# Mutations in a minibinder against a Rubrobacter DUF6883 domain-containing protein

The target is a DUF6883 domain-containing protein from Rubrobacter.

Target sequence: MGTGEPHPRSLPNYEAALLPEGKVRYPLRHPTKHHPFATLGFSEERGNWRELRAEIVEALPVHPATFRESTEWGRVYYVDIVIDGPAGKAAPARTGWIYLYGEDFRRLTTLYVKTTQWRRWEREGRI

Starting binder sequence: SEERERERLLDEVEEEAFLLYEAGEGLLAATGSPDVSSHIRKVVALDRRYERMEVDDALRTVSALAAEFGRLVAAAQ

Backbone model:
């Protein structure tokens, strides 16, 4: 866990981020993208999506956010994080967020493990 | 390097395939179309194989699937 101060470029207003159950569980039901989450120890069978949500929430302040685009509905940001799982492994993941125009909070839109980056980090001894 | 560029491009394929799958499921829920279901199976097939493909072939395949999705959206309107 981070020791206090957020990253200077962390997601604006990350404290009000919304992570609906359906968005956190969606990758756990994905036909292929569920595999890396299962390797980390998160799965529909274990029912531990709340622990996955907690990992994402804890990571938001300590990683930079990247603005990606404005859409007709709002602004889109990515935050690339590291997820530590109950199986004792860690993996890079992408989280996607939208600020809908007229709202002051973030909604999780995208969540997946960056599998190609994970394999590269393992080859390079970074994780 | 050429290896880092290849891996960067495969990261793009991975992201696009994930987004296409998500969009495809939404369209399937809205339409019940067998053509959308067949499209989704192709997206899943790419996602299983892209790391073993030549990168140009993977890029062409994901681009073709994105175009196919656009046609399926248009057909549903």
């Amino acid at each position: 866990m981070g020791t206090g101060e957020p990253h200077p470029r962390s997601l604006p207003n990350y404290e009000a981020a919304l992570l609906p159950e359906g968005k956190v569980r969606y990758p756990l039901r994905h036909p292929t993208k569920h595999h890396p989450f299962a390797t980390l120890g998160f799965s529909e069978e274990r029912g531990n999506w709340r622990e996955l949500r907690a990992e994402i929430v804890e990571a938001l302040p300590v990683h930079p956010a990247t603005f990606r685009e404005s859409t007709e509905w709002g602004r889109v940001y990515y935050v690339d994080i590291v997820i530590d799982g109950p199986a004792g492994k860690a993996a890079p993941a992408r989280t996607g967020w939208i600020y809908l125009y007229g709202e002051d909070f973030r909604r999780l839109t995208t969540l997946y493990v960056k599998t190609t980056q994970w394999r590269r980090w393992e080859r390079e001894g970074r994780i | 390097s050429e290896e880092r560029e290849r891996e960067r491009l495969l990261d793009e394929v991975e992201e696009e395939a994930f987004l296409l799958y998500e969009a495809g499921e939404g369209l399937l829920a809205a339409t019940g179309s067998p053509d959308v279901s067949s499209h989704i199976r192709k997206v899943v097939a790419l996602d299983r194989r892209y790391e073993r493909m030549e990168v140009d072939d993977a890029l062409r395949t994901v681009s073709a699937l994105a175009a196919e999705f656009g046609r399926l959206v248009a057909a549903a309107q």

All structures and outcomes described here are computational predictions rather than measurements.

## Glu15 to Met and Tyr21 to Leu

Both mutations lie in the binder's first helix. Glu15 forms a salt bridge with target Arg94 and a hydrogen bond with target Tyr78, while Tyr21 rests against the target's Tyr26, His30 and Pro31. The variant underperforms the starting design in silico, leaving that design as the incumbent. No reliable binding arrangement emerges. Losing the charge, the ring or both could be responsible.

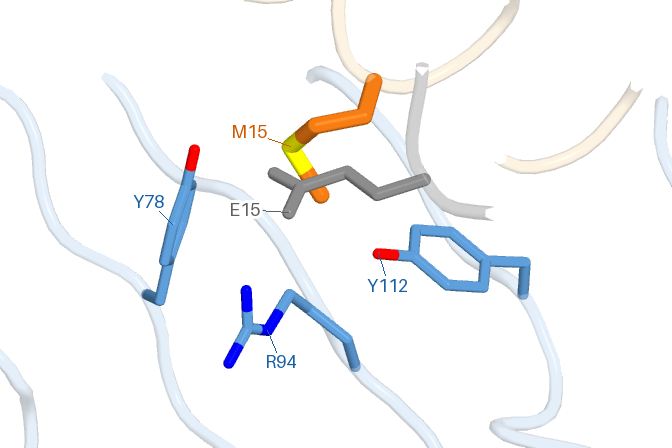
Glu15 to Met near target Tyr78, Arg94 and Tyr112, with the old side chain gray, the new one orange and target residues blue. Dashes in these pictures mark polar contacts in a single prediction; some don't hold up in repeat predictions, and the text doesn't count them.

## Glu22 to Gln

Glu22, in the binder's first helix, lies against target Tyr26. The mutation is expected to enhance affinity and is carried forward. Gln22 keeps that contact, although binder Asp47 loses its salt bridge to target Lys33. A neutral amide may be easier to bury than a carboxylate, but the contacts offer no clear explanation.

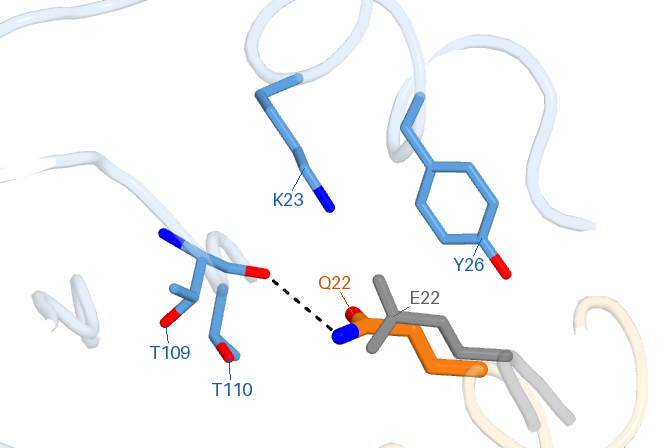
Glu22 to Gln near target Lys23, Tyr26, Thr109 and Thr110.

## Leu19 to Asn and Gly26 to Ala

In the binder's first helix, Leu19 grazes target Tyr78 and Thr110, and Gly26 has no persistent target contact. Together the mutations underperform the incumbent in silico. Neither new residue engages the target steadily. Binder Asp47 regains its salt bridge to target Lys33, while binder Glu14 stops packing against that lysine. Asparagine's low helix propensity is one possible cause.

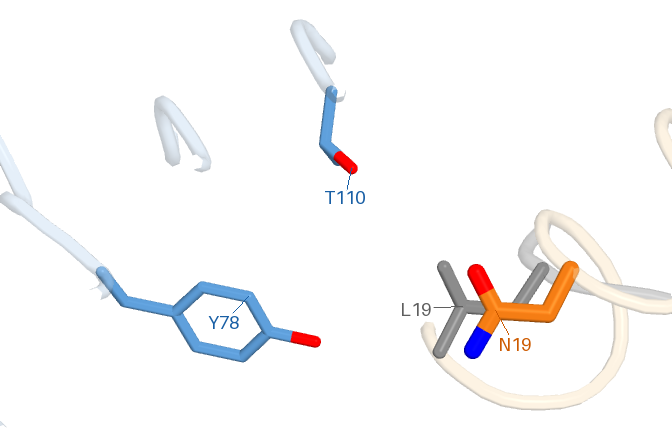
Leu19 to Asn near target Tyr78 and Thr110.

## Tyr21 to Phe and Glu51 to Leu

Binder Tyr21 covers target Tyr26, His30 and Pro31. Glu51, in the binder's second helix, hydrogen-bonds to target Thr116 and pairs with target Arg119. This variant is expected to reduce affinity. Phe21 preserves the ring contacts, but Leu51 merely leans on Arg119, and binder Tyr50 also loses its hydrogen bond to Thr116. These polar losses are the likelier cause, though neither mutation is isolated.

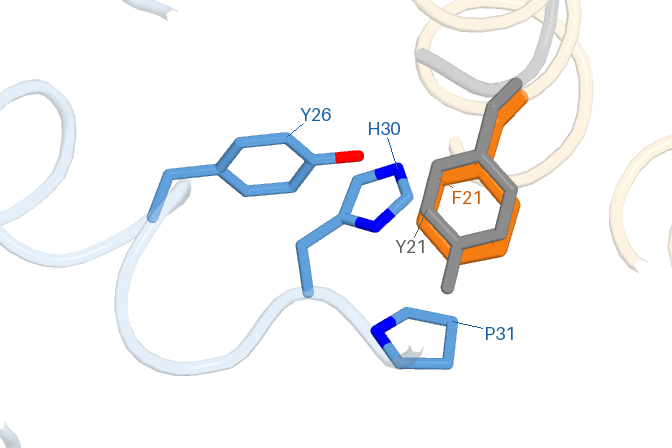
Tyr21 to Phe near target Tyr26, His30 and Pro31.

## Glu51 to Asp

This mutation shortens the binder side chain that reaches target Thr116 and Arg119, while keeping its charge. In silico, the variant underperforms the incumbent. Asp51 retains the salt bridge but not the hydrogen bond, suggesting that glutamate's length is needed to serve both partners.

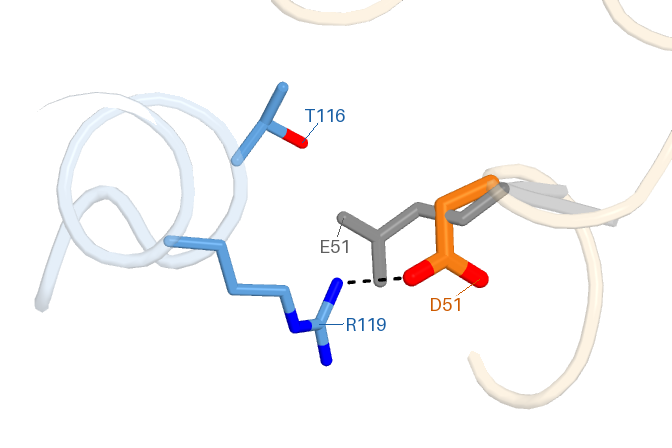
Glu51 to Asp near target Thr116 and Arg119.

## Phe18 to Tyr and Asp47 to Glu

Phe18, in the binder's first helix, sits among target Tyr26, His30, Lys33, Thr110 and Tyr112. Asp47, in its second, hydrogen-bonds to target Thr32. The pair outperforms the incumbent in silico, and both mutations are retained.

Tyr18 gives up contact with Tyr26 and Thr110 but meets target Leu111 and hydrogen-bonds to its backbone. Glu47 keeps the bond to Thr32 and also packs against it, while binder Gln22 gains a hydrogen bond to Thr110. The added polar anchoring plausibly helps, but the gain cannot be assigned to either mutation alone.

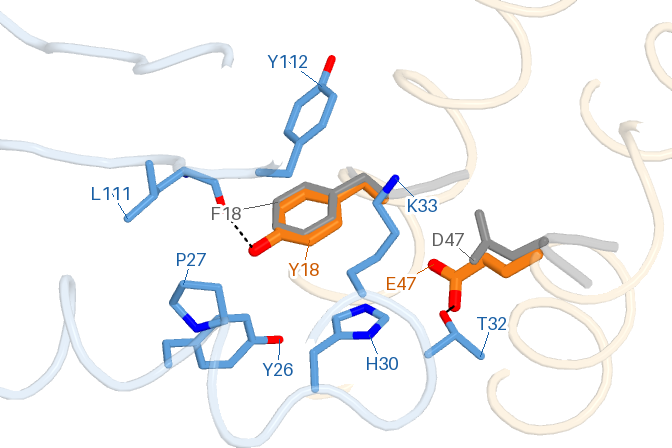
Phe18 to Tyr and Asp47 to Glu near target Tyr26, Pro27, His30, Thr32, Lys33, Leu111 and Tyr112.

## Glu15 to Gln and Gln22 to Ile

Binder Glu15 now pairs with target Arg68 and Arg94 and hydrogen-bonds to target Tyr78. Binder Gln22 touches target Tyr26 and hydrogen-bonds to target Thr110 and the Thr109 backbone. A large reduction in affinity is expected for this variant. Its position on the target is uncertain. Gln15 cannot form salt bridges and the Ile22 side chain cannot form hydrogen bonds, so either could contribute.

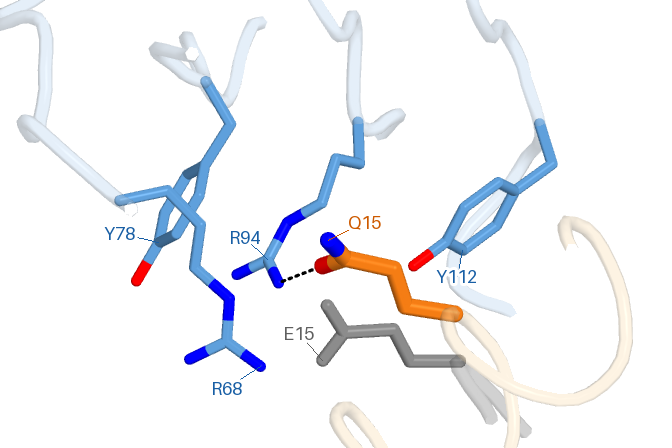
Glu15 to Gln near target Arg68, Tyr78, Arg94 and Tyr112.

## Gln22 to Ile

Here only binder Gln22 changes, replacing the amide that bonds to target Thr109 and Thr110. The variant underperforms the incumbent by a wide margin in silico. Ile22 still touches target Tyr26, but the hydrogen bonds are gone, and binder Arg4 comes close to the like-charged target Arg120. The edge of this target strand appears to favor a polar partner over a branched hydrocarbon.

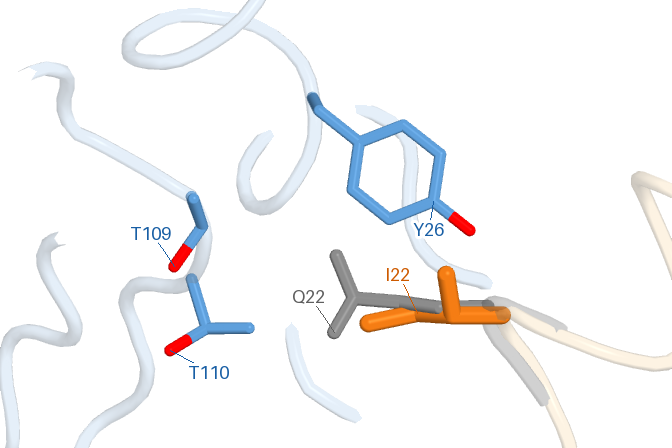
Gln22 to Ile near target Tyr26, Thr109 and Thr110.

## Glu7 to Arg

Early in the binder's first helix, Glu7 forms salt bridges with Arg120 and Arg123 on a target helix. Reversing its charge is expected to reduce affinity sharply. No dependable complex is predicted, probably because attraction to the arginines becomes repulsion.

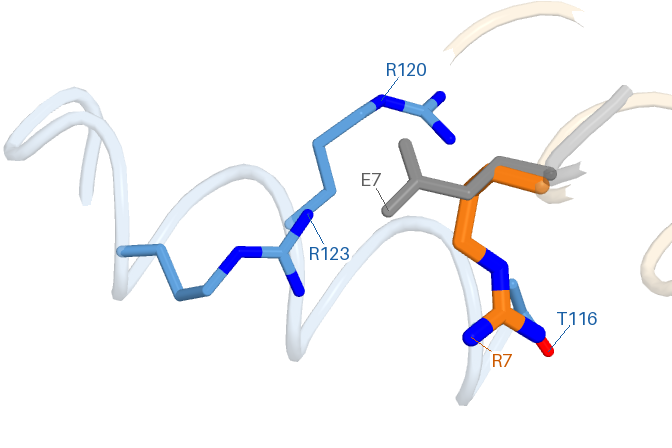
Glu7 to Arg, superimposed on the incumbent's pose, near target Thr116, Arg120 and Arg123.

## Glu3 to Tyr

Glu3, near the binder's N-terminus, only brushes target Arg123. The variant performs on a par with the incumbent in silico and is not adopted. Tyr3 finds no lasting target contact, consistent with a peripheral position that contributes little.

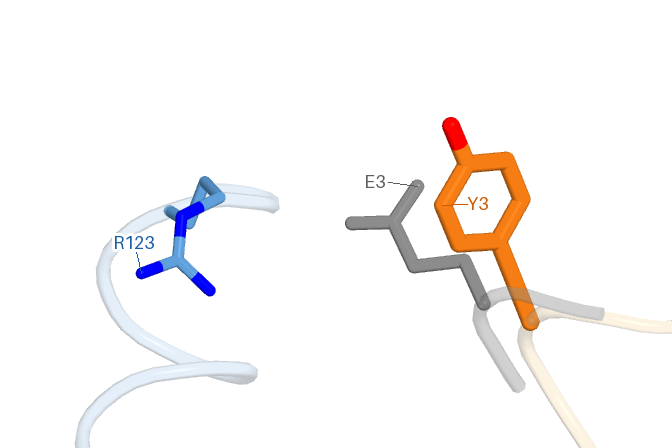
Glu3 to Tyr near target Arg123.

## Phe69 to His

Phe69 lies in the binder's third helix and makes no steady contact with the target. The variant outperforms the incumbent in silico and replaces it. His69 also stays clear of the target, so the contacts do not explain the gain. An indirect effect on the binder's fold is possible.

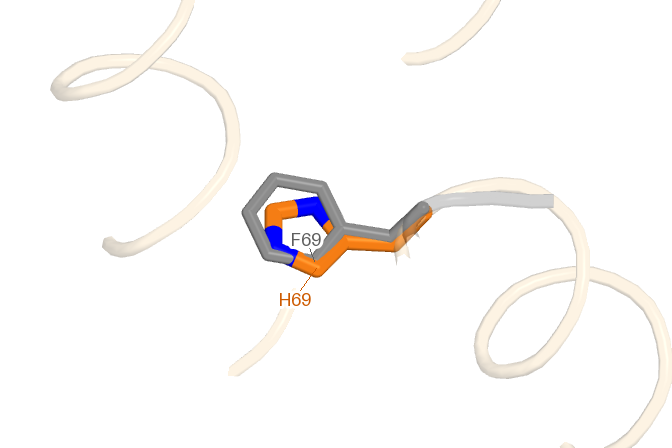
Phe69 to His, with no target residue close enough to be drawn.

## Glu15 to Lys and Glu47 to Met

Binder Glu15 engages target Tyr78, Arg94 and Tyr112, and binder Glu47 hydrogen-bonds to His30 and Thr32 in a target loop. These mutations are expected to reduce affinity greatly. The binder has no well-defined placement. Lys15 would put positive charge beside Arg94, and Met47 would probably forfeit the loop's hydrogen bonds, but their effects cannot be separated.

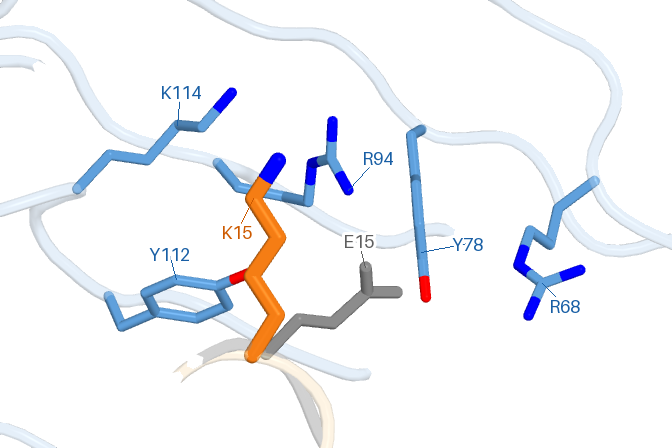
Glu15 to Lys, superimposed on the incumbent's pose, near target Arg68, Tyr78, Arg94, Tyr112 and Lys114.

## Asp11 to Pro

Asp11, within the binder's first helix, makes only glancing contact with target Thr116 and Gln117. In silico, the variant substantially underperforms the incumbent. Pro11 packs against Thr116, but binder Glu7 loses its salt bridge to target Arg120. Proline lacks a backbone amide hydrogen and probably distorts the helix that carries much of the interface.

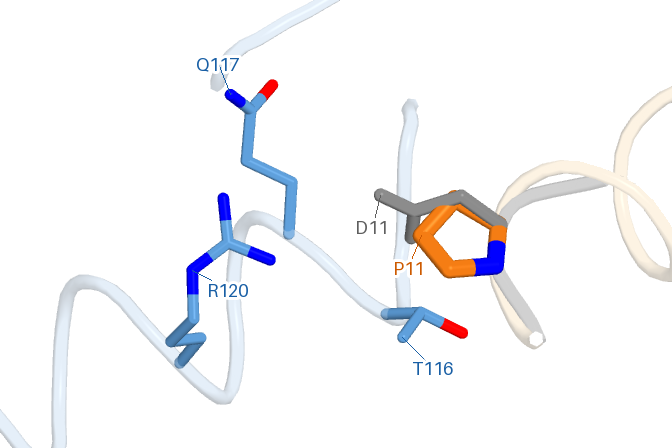
Asp11 to Pro near target Thr116, Gln117 and Arg120.

## Tyr18 to Trp and Arg48 to Phe

Binder Tyr18 fits among target His30, Lys33, Thr110 and Tyr112 and bonds to the target's Leu111 backbone. Arg48, in the binder's second helix, rests on target Thr32. Expected affinity falls steeply with this pair. The prediction yields no trustworthy docking. Tryptophan lacks the hydroxyl and may crowd the site, although Phe48 could also be responsible.

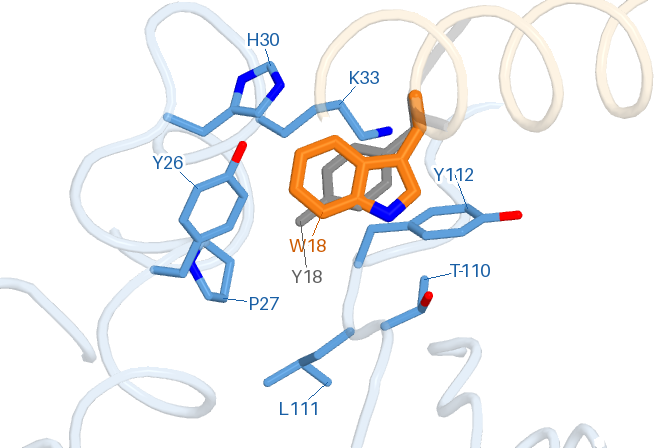
Tyr18 to Trp, superimposed on the incumbent's pose, near target Tyr26, Pro27, His30, Lys33, Thr110, Leu111 and Tyr112.

## Glu14 to Ser

Glu14, in the binder's first helix, pairs with target Lys33, lies against target Tyr112 and Lys114, and hydrogen-bonds to the side chain and backbone of target Thr115. The variant markedly underperforms the incumbent in silico. Ser14 manages only a hydrogen bond to Lys33. Binder Gln22 and Tyr50 lose their bonds to target Thr109 and Thr116, respectively, and new contacts elsewhere do not compensate. Serine seems to lack both the reach and the charge this site favors.

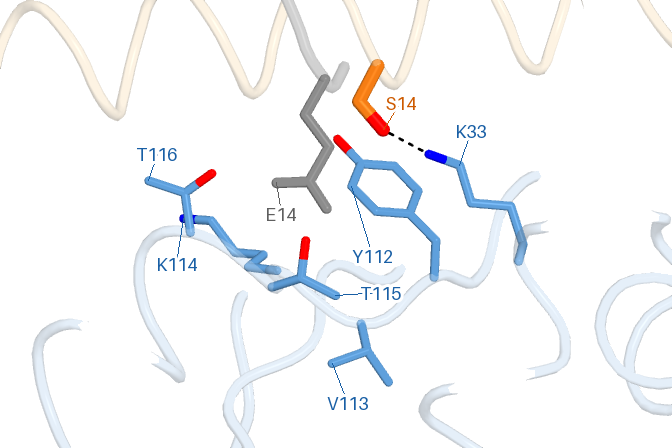
Glu14 to Ser near target Lys33, Tyr112, Val113, Lys114, Thr115 and Thr116.

## Glu25 to Asp

Glu25, in the binder's first helix, packs against and hydrogen-bonds to target Tyr26. Enhanced affinity is expected, and the variant becomes the incumbent. Asp25 keeps both interactions. Binder Tyr18 shifts its packing from target Thr110 to Leu111, and binder Val44 now touches target Pro31. The shorter side chain may let the binder settle more closely.

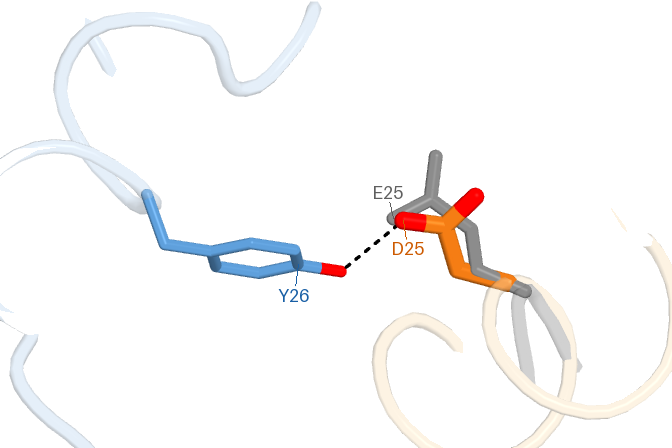
Glu25 to Asp near target Tyr26.

## Asp25 to Leu

Binder Asp25, which touches and hydrogen-bonds to target Tyr26, gives way to a nonpolar residue of similar shape. This variant underperforms the incumbent heavily in silico. No convincing binding mode is found. Since both glutamate and aspartate bond to Tyr26, the missing carboxylate is the likely cause.

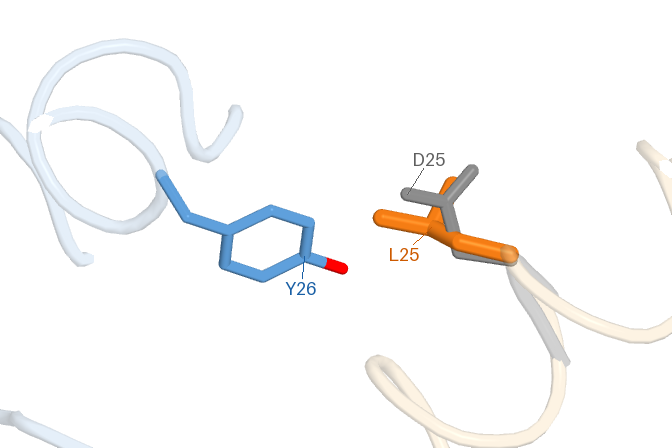
Asp25 to Leu, superimposed on the incumbent's pose, near target Tyr26.

## Final design and target preferences

The best design carries Phe18 to Tyr, Glu22 to Gln, Glu25 to Asp, Asp47 to Glu and Phe69 to His. It far outperforms the starting design in silico, and its interface is predicted with confidence.

Final binder sequence: SEERERERLLDEVEEEAYLLYQAGDGLLAATGSPDVSSHIRKVVALERRYERMEVDDALRTVSALAAEHGRLVAAAQ

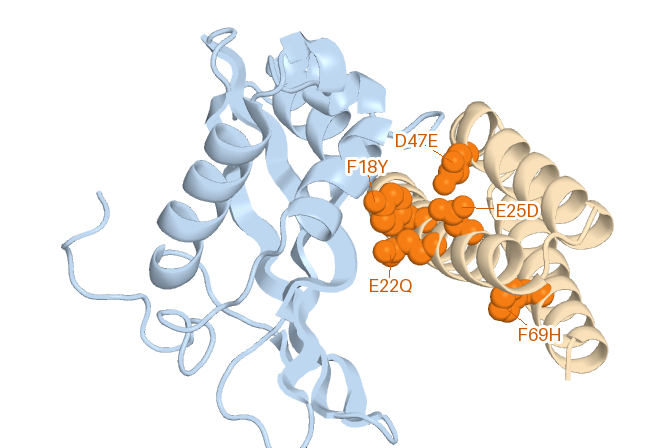
The final complex, with the target pale blue, the binder pale orange and side chains that differ from the start as orange spheres.

The predictions favor an unbroken first helix that presents acidic side chains to the target's basic residues. Binder Glu7 faces Arg120 and Arg123, with Asp11 also reaching Arg120. Glu14 spans target Lys33 and Thr115, and Glu15 meets target Arg68, Tyr78 and Arg94, although it is only ever mutated alongside another residue.

Further along, the favored binder has aromatic rings at positions 18 and 21 against the target's His30 region, with Tyr18 bonding to the Leu111 backbone. Glutamine suits position 22, beside target Thr109 and Thr110, and aspartate suits position 25, beside target Tyr26. On the second helix, Glu47 bonds to target His30 and Thr32, Tyr50 bonds to target Thr116, and Glu51 is long enough to reach both Thr116 and Arg119. Histidine is favored at binder position 69 for reasons that remain unclear.

The predictions argue against positive charge facing the target's arginines, proline within the first helix, shorter side chains at binder positions 14 and 51, and hydrophobic replacements for the hydrogen-bonding residues at 22 and 25.